# Editing a nanobody against an Aureimonas PRC-barrel protein

The target is a PRC-barrel domain-containing protein from Aureimonas: MHRMILAATSALLLSGAAVQAQQAAAVEVNENVMLMPWNKSVDAIEGAKVLKSGDGVELGEVEAVLGTDANTPVALVVDFKGTTTGFTGSKVIPIDRFSPDGNRLTLTTSAAEIASFPEYAG

The starting binder is a nanobody: QVQLVETGGGLVQPGGSLRLSCTASGFIFERRDMNWVRQAPGKGLEWLSSIRHDGSTTTYADSVKGRFTISRDNAKNTLYLQMNSLQPDDTAVYFCARARGRLNPTDLSYWGQGTQVTVSS

This is the structural model for those sequences.
């Protein structure tokens, strides 16, 4: 039994990076692919905790790395805990909003920008 | 590279019990949901049970519910299947399996070579 990854590309954003992630993030990237600026595999990123920049509050975790194809990562799907105002739902967020922090990721963005990113419809 | 190795199969009488183990390597086991699947002689693959990466949620096929128990030990990278009240139609090769990613839990892309379970008088 198979389910296609139907990563939602929803319109929305101000920035070209967010629009690009929204349009292009249809395919789950293979777990052995490396995110070279971070020197981390997709396997090392999937399931990683996502912390809020500045105060280190845990926002949620990475559910997937999405790309334009199985080898070209462009966005992360983050499943937010919903315990921080404005950081809710399952969102498709461009990779450039994150930075590595050991085994975790730090997300730098505002609650307003989070609201503008597409909800993952998978 | 992902490796899954099943052990613990064997010959058992009807009504008997067996415990299967699956040792995992090549991925962060504690971040992945895991599954047991079997293939009876002359039949396709049958999904049996799943367990969430943290062990919090388990699900079972109707054919094994109440008789089989899935569990995991994330410190040992090991998945378990306790099988009770075994009957001849439980005879199969048993596989542990993992989905490709977290988004498509039923898309099982990795599985081991399997362990034979034979239930016979």

The site is rich in acidic side chains. Target E28, E61 and E63 lie in strands, E31 and E46 in loops, and D43 in a helix. Among them sit the small target residues A44, G47, A48 and A64, along with N103 and Y120.

Structures and outcomes here are all computed: a model's view of the interface, not an experiment, decides each round. Every round edits the parent, meaning the best binder so far, and is compared with it. Numbering runs sequentially along each chain, without an antibody scheme.

## 1. What do R100S, L103M and D107N do together?

All three are in the binder's CDR3 loop. R100 forms a salt bridge and a backbone hydrogen bond with target E28, L103 rests against target E63, A64 and Y120, and D107 has no steady partner.

Prediction: The variant comes out far behind, and the model cannot place it reliably. Losing the charge pair is a plausible cause, but the edits cannot be separated.

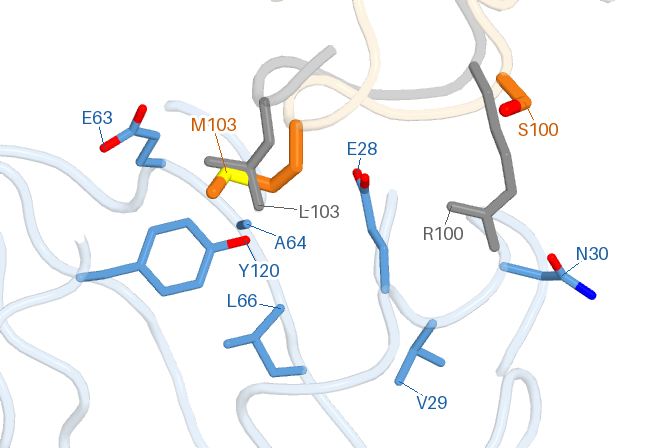
Binder edits L103M and R100S near target E28, E63, A64 and Y120, with old side chains gray, new ones orange and target residues blue. These views use one predicted model apiece and draw its polar contacts as dashes; some don't hold up in repeat predictions, and the text doesn't count them.

## 2. What about R100N, P105A and T106V?

In CDR3, R100 pairs with target E28, P105 lies against target R3, and T106 grazes target M1 and R3.

Prediction: This is a much poorer predicted binder, with no dependable placement. A positive charge is again gone, though replacing proline may also loosen the loop.

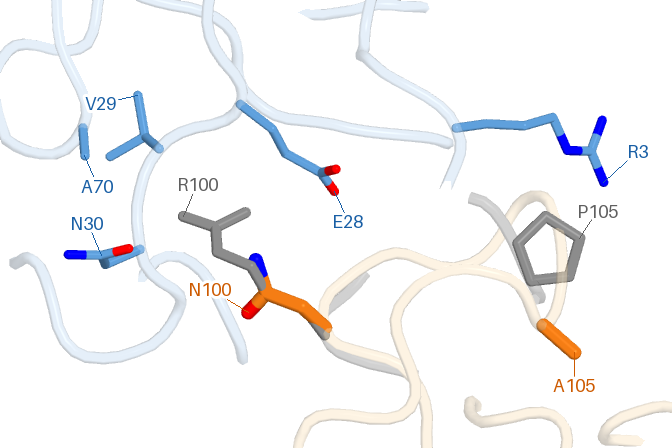
R100N and P105A overlaid on the parent's pose, near target R3 and E28.

## 3. How do R31F, T106D and Y110H fare?

R31 in CDR1 hydrogen-bonds to the backbone of target A44 and E46 and touches target G47 and A48. In CDR3, T106 skims target M1 and R3, while Y110 just reaches target E31.

Prediction: The design comes out ahead and becomes the parent, carrying all three edits.

F31 covers target A44, G47 and A48, whose small size probably lets a flat ring lie close. H110 hydrogen-bonds to target E31, and D106 has no stable contact. Elsewhere, target D43 loses its contacts with binder I28 but gains a salt bridge to binder R98 and a backbone hydrogen bond with binder R32, which gives up its bridge to target E31. No single edit can take the credit.

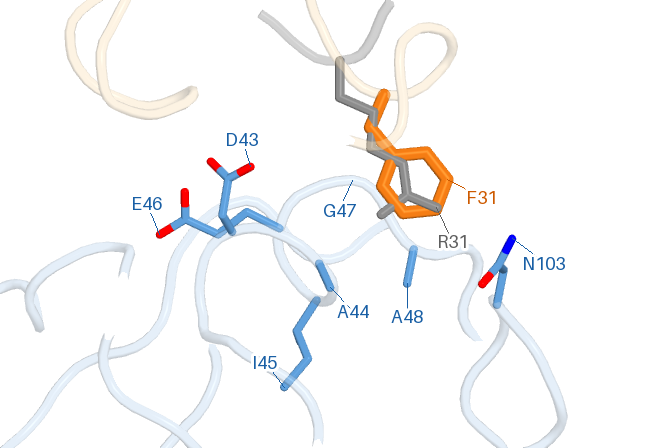
R31F beside target A44, G47 and A48.

## 4. What does F31N do?

The binder's ring over target A44, G47 and A48 becomes a smaller, polar amide.

Prediction: Predicted affinity is lower, so F31 stays. Of those partners, N31 keeps only target G47. Binder I28 picks up target N103 and binder R52 pairs with target E61, while binder R102 leaves target E46. The new contacts apparently do not make up for reduced coverage of the patch.

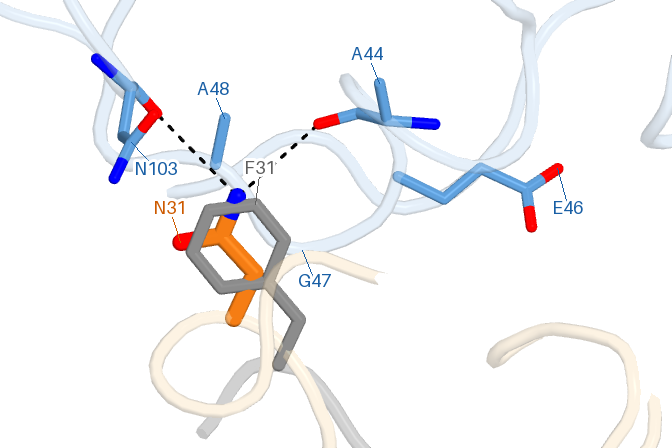
F31N with target A44, G47, A48 and N103.

## 5. What happens with I28L?

I28 in CDR1 sits against target A44. Leucine has the same size but branches one carbon farther from the backbone.

Prediction: By the model, the variant is far less likely to bind. No trustworthy pose emerges, so contacts cannot explain the drop. Side-chain shape may matter here, either for the fit or for the conformation of CDR1.

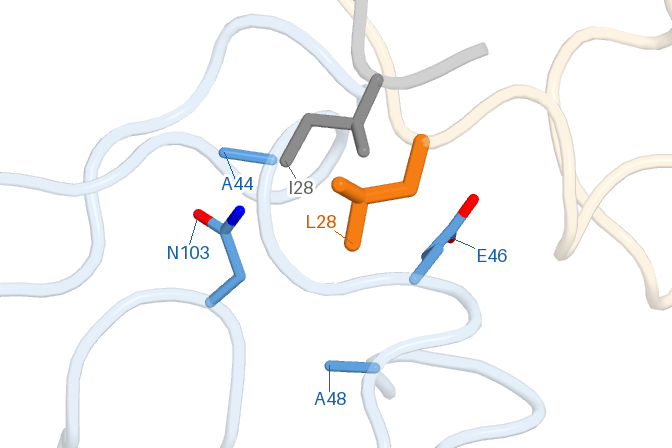
I28L near target A44 and N103.

## 6. How does H53K compare?

H53 in CDR2 only brushes target E61. Lysine is longer and more consistently positive.

Prediction: It falls far behind the parent and has no reliable placement. The histidine's faint contact does not account for so large an effect.

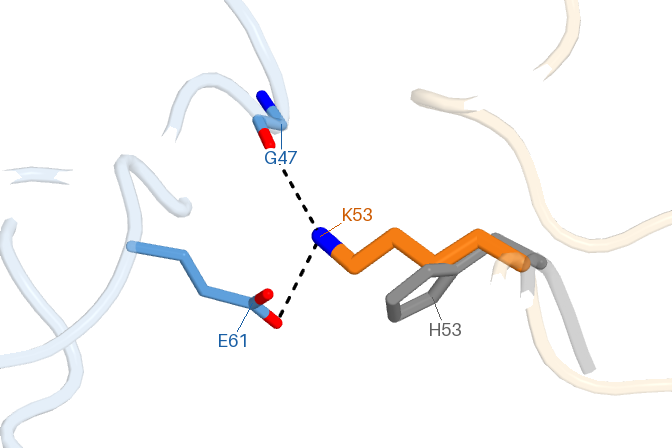
H53K beside target G47 and E61.

## 7. What follows from R100W?

In this parent, R100 in CDR3 forms salt bridges with target E28 and E46, lies against target E28 and E31, and hydrogen-bonds to the backbone of target V29.

Prediction: The variant is a poorer predicted binder. W100 rests on target N30 and E31 without those polar links, and binder R32 loses its hydrogen bond to the backbone of target D43. Neutral bulk seems an incomplete substitute for positive charge among these acids.

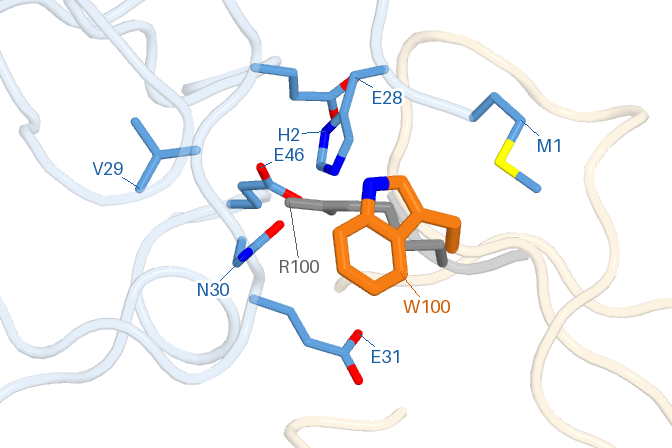
R100W among target E28, V29, N30, E31 and E46.

## 8. What does R32K do?

R32 in CDR1 forms salt bridges with target D43 and E46 and hydrogen-bonds to the backbone of that aspartate. Lysine keeps the charge on a smaller tip.

Prediction: Predicted affinity is higher, and the K32 design becomes the parent.

K32 keeps both links to target D43 and trades the salt bridge with target E46 for a hydrogen bond to its backbone. Binder R102 loses its contact with target E46 and its bridge to target E63. Lysine's compact ammonium group may fit between the backbone oxygens better than arginine's broad, flat end.

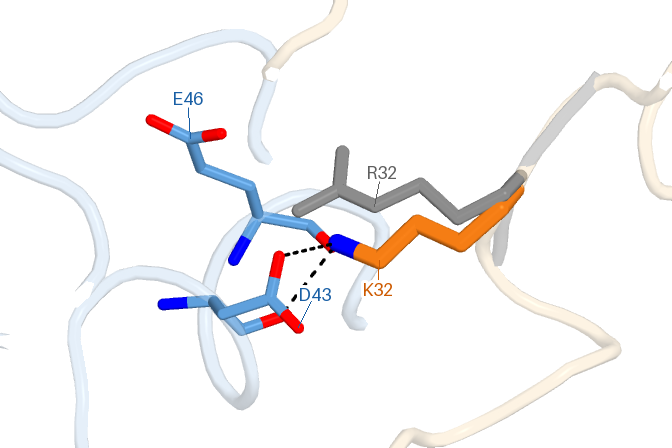
R32K with target D43 and E46.

## 9. What about R102W, L103N and H110E?

In CDR3, R102 pairs with target E61 and leans on target E63. L103 touches target E28, A64 and Y120, and H110 hydrogen-bonds to target E31.

Prediction: The model finds this design much less likely to bind and cannot settle on a pose. The edits remove a positive charge, make a hydrophobic contact polar and put an acid near target E31. Any of these could contribute.

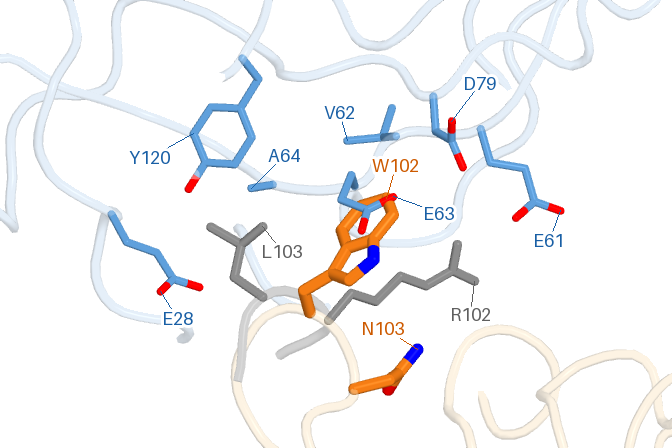
R102W and L103N overlaid on the parent's pose, near target E61, E63, A64 and Y120.

## 10. How do K32A, H53S and R100N fare?

Each CDR receives an edit. K32 bonds with target D43 and E46, H53 grazes target E61, and R100 now simply lies against target E31.

Prediction: The variant comes out far behind, its position on the target uncertain. Removing two positive charges that face an acidic site is a likely reason, though no edit is isolated.

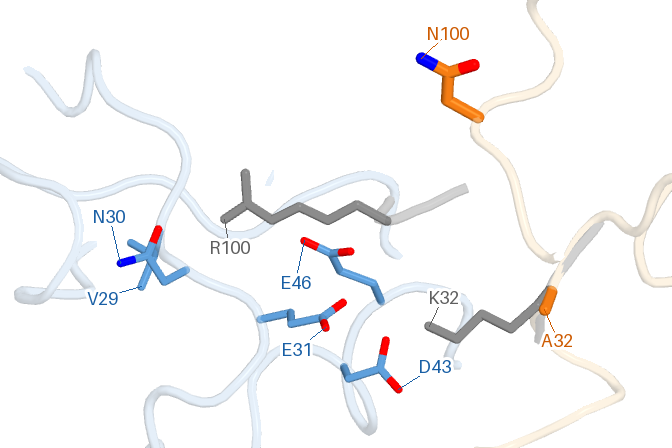
R100N and K32A overlaid on the parent's pose, with target E31, D43 and E46.

## 11. What happens with R100E?

This reverses the charge of the CDR3 residue that rests on target E31.

Prediction: Modelled affinity is lower. E100 still touches target E31, but now two negative groups sit close together and probably repel.

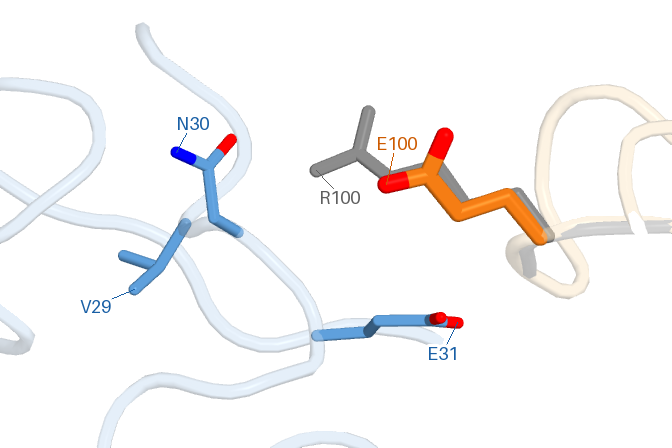
R100E near target V29, N30 and E31.

## 12. How does R102I compare?

R102 in CDR3 forms a salt bridge with target E61 and contacts target E63. Isoleucine is shorter and uncharged.

Prediction: The result is a far poorer predicted binder. I102 keeps the contact with target E63 but cannot form the bridge. Binder R52 pairs with target E61 instead, which suggests that another arginine cannot simply stand in for the one at 102.

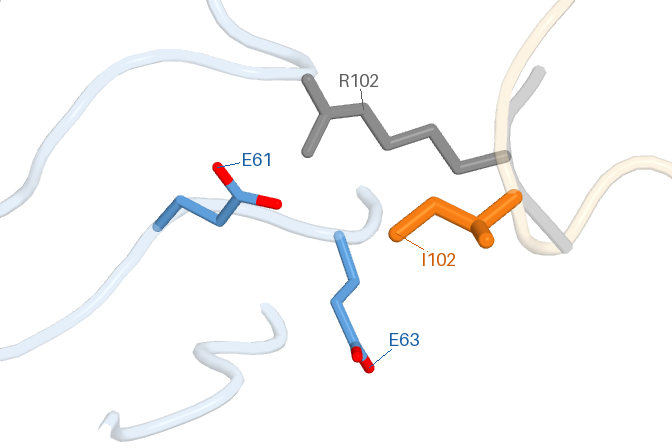
R102I near target E61 and E63, with the parent overlaid on the variant's pose.

## 13. What does H53K do in this parent?

The CDR2 edit returns, now alongside binder K32. H53 still makes only glancing contact with target E61.

Prediction: Once more it lands far behind. This time there is a pose, in which K53 forms a salt bridge with target E61 and a hydrogen bond to the backbone of target G47. These attractive-looking contacts leave the result unexplained, and show that an added charge pair need not improve a design.

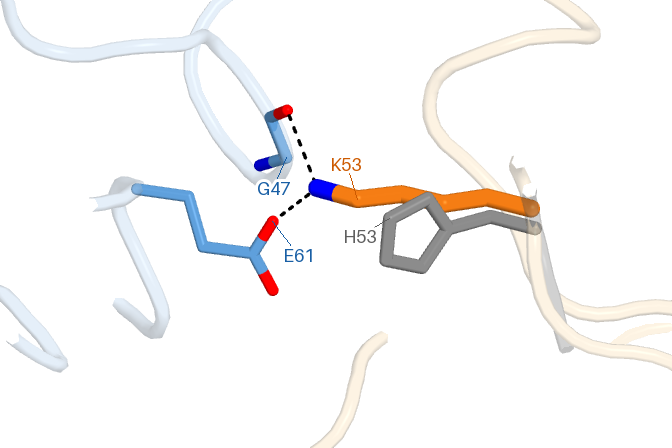
H53K with target G47 and E61.

## 14. What follows from F31S?

F31 in CDR1 now covers target A44, G47, A48 and N103. Serine replaces the ring with a small hydroxyl group.

Prediction: Computed affinity is much lower. S31 touches target G47 and hydrogen-bonds to the backbone of target E46, and binder R102 regains its bridge to target E63. Broad packing appears to be worth more here than these polar gains.

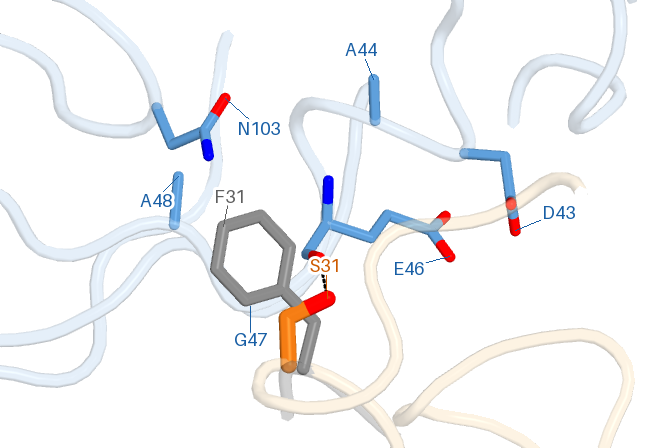
F31S beside target A44, E46, G47, A48 and N103.

## 15. What does F31N do in this parent?

Asparagine again replaces the CDR1 ring, whose partners are target A44, G47, A48 and N103.

Prediction: By the model, binding is far less likely. As in round 4, N31 touches only target G47, while binder I28 gains target N103 and binder R52 bridges to target E61. Together with serine, this suggests that small polar side chains leave too much of the patch uncovered.

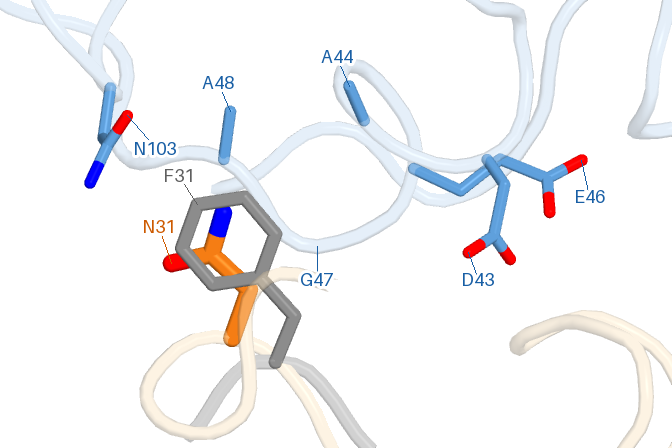
F31N near target A44, G47, A48 and N103.

## 16. What happens with R98E?

R98 in CDR3 forms salt bridges with both target E31 and D43. Glutamate reverses its charge.

Prediction: The variant trails the parent by a wide margin, with no convincing pose. An acid between two target acids probably turns attraction into repulsion.

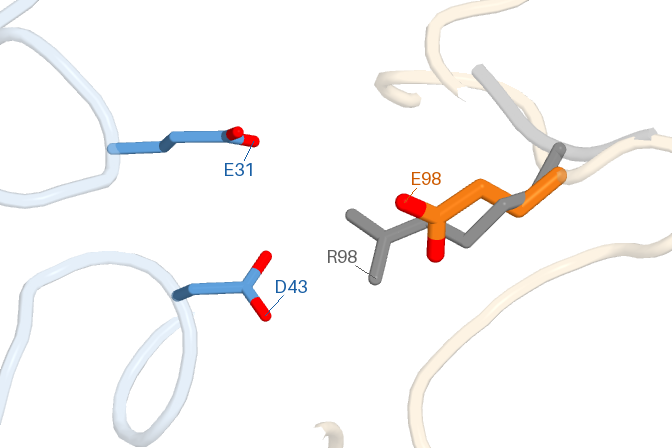
R98E overlaid on the parent's pose, beside target E31 and D43.

## 17. What about I28T, R98G and R100S?

I28 in CDR1 touches target A44. In CDR3, R98 bridges target E31 and D43, and R100 leans on target E31.

Prediction: Predicted affinity is far lower. T28 settles against target D43 and hydrogen-bonds with it, but G98 has no lasting contact and S100 only skims target E31 and E46.

Binder K32 loses its hydrogen bonds to the target backbone, and binder F31 swaps target N103 for E46. Binder R102 gains contact with target E46 and a bridge to target E63. Losing two arginines plausibly outweighs the gains, although each edit's share is unknown.

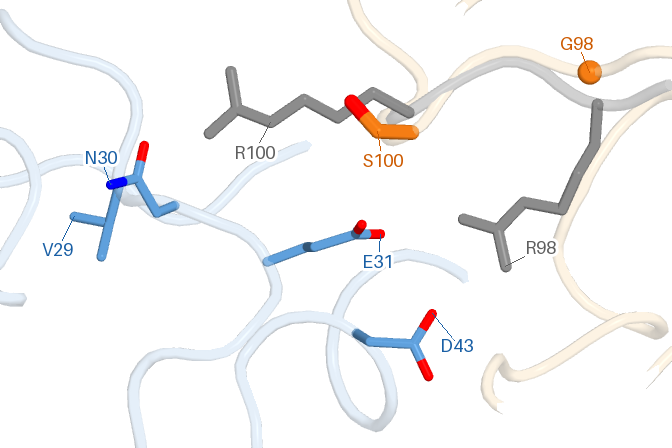
R100S and R98G near target N30, E31 and D43.

## 18. How do F31Y, L103W and N104T fare?

F31 in CDR1 covers target A44, G47, A48 and N103. In CDR3, binder L103 meets target E28, A64 and Y120, and N104 grazes target E28.

Prediction: This is a much poorer predicted binder that the model cannot position with confidence. The larger side chains may crowd the interface, but the round does not show whether tyrosine alone would be tolerated.

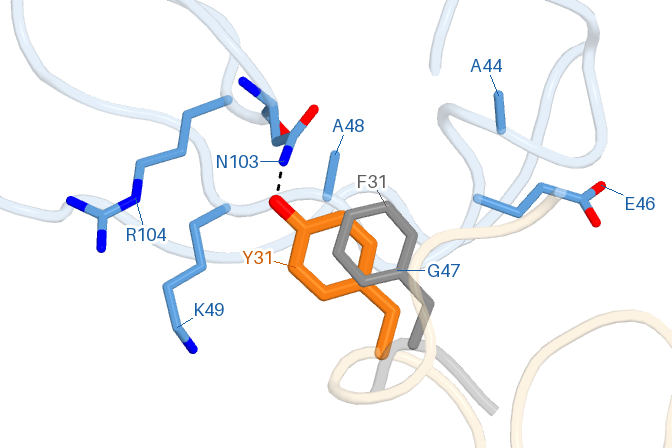
F31Y with target A44, G47, A48 and N103.

## What this target wants from a binder

The best design is the parent from round 8, carrying R31F, R32K, T106D and Y110H: QVQLVETGGGLVQPGGSLRLSCTASGFIFEFKDMNWVRQAPGKGLEWLSSIRHDGSTTTYADSVKGRFTISRDNAKNTLYLQMNSLQPDDTAVYFCARARGRLNPDDLSHWGQGTQVTVSS

It comes out far ahead of the start in the prediction, and its interface is modelled with confidence.

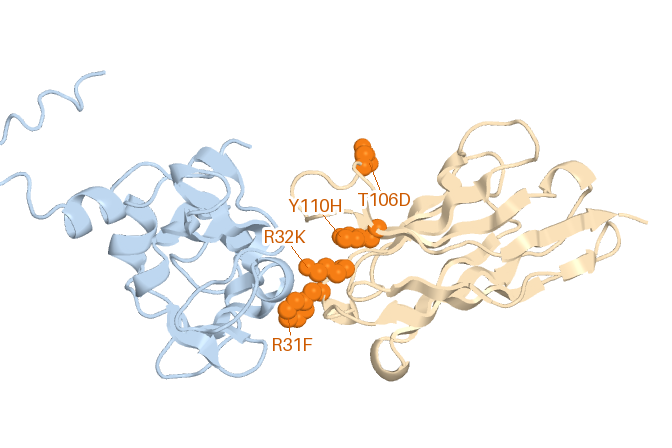
The final complex, with the target pale blue, the binder pale orange and side chains that differ from the start as orange spheres.

The predictions favor positive charges at particular places on the binder. Lysine at 32 engages target D43 and the nearby backbone, and is preferred to arginine. Arginine at 98 bridges target E31 and D43, and arginine at 102 pairs with target E61. At 100, beside target E31, arginine does better than tryptophan or glutamate.

They also favor well-fitted hydrophobic side chains: phenylalanine at 31 over target A44, G47, A48 and N103, and isoleucine at 28 against target A44. Binder L103, against target E28, A64 and Y120, and binder H110, hydrogen-bonded to target E31, complete the interface, though neither is tested alone.

By the model, the binder edits to avoid are acids at 98 or 100, small polar residues at 31, isoleucine at 102 and leucine at 28. The same goes for lysine at 53, so even on this acidic surface, the value of a positive charge appears to depend on where it sits.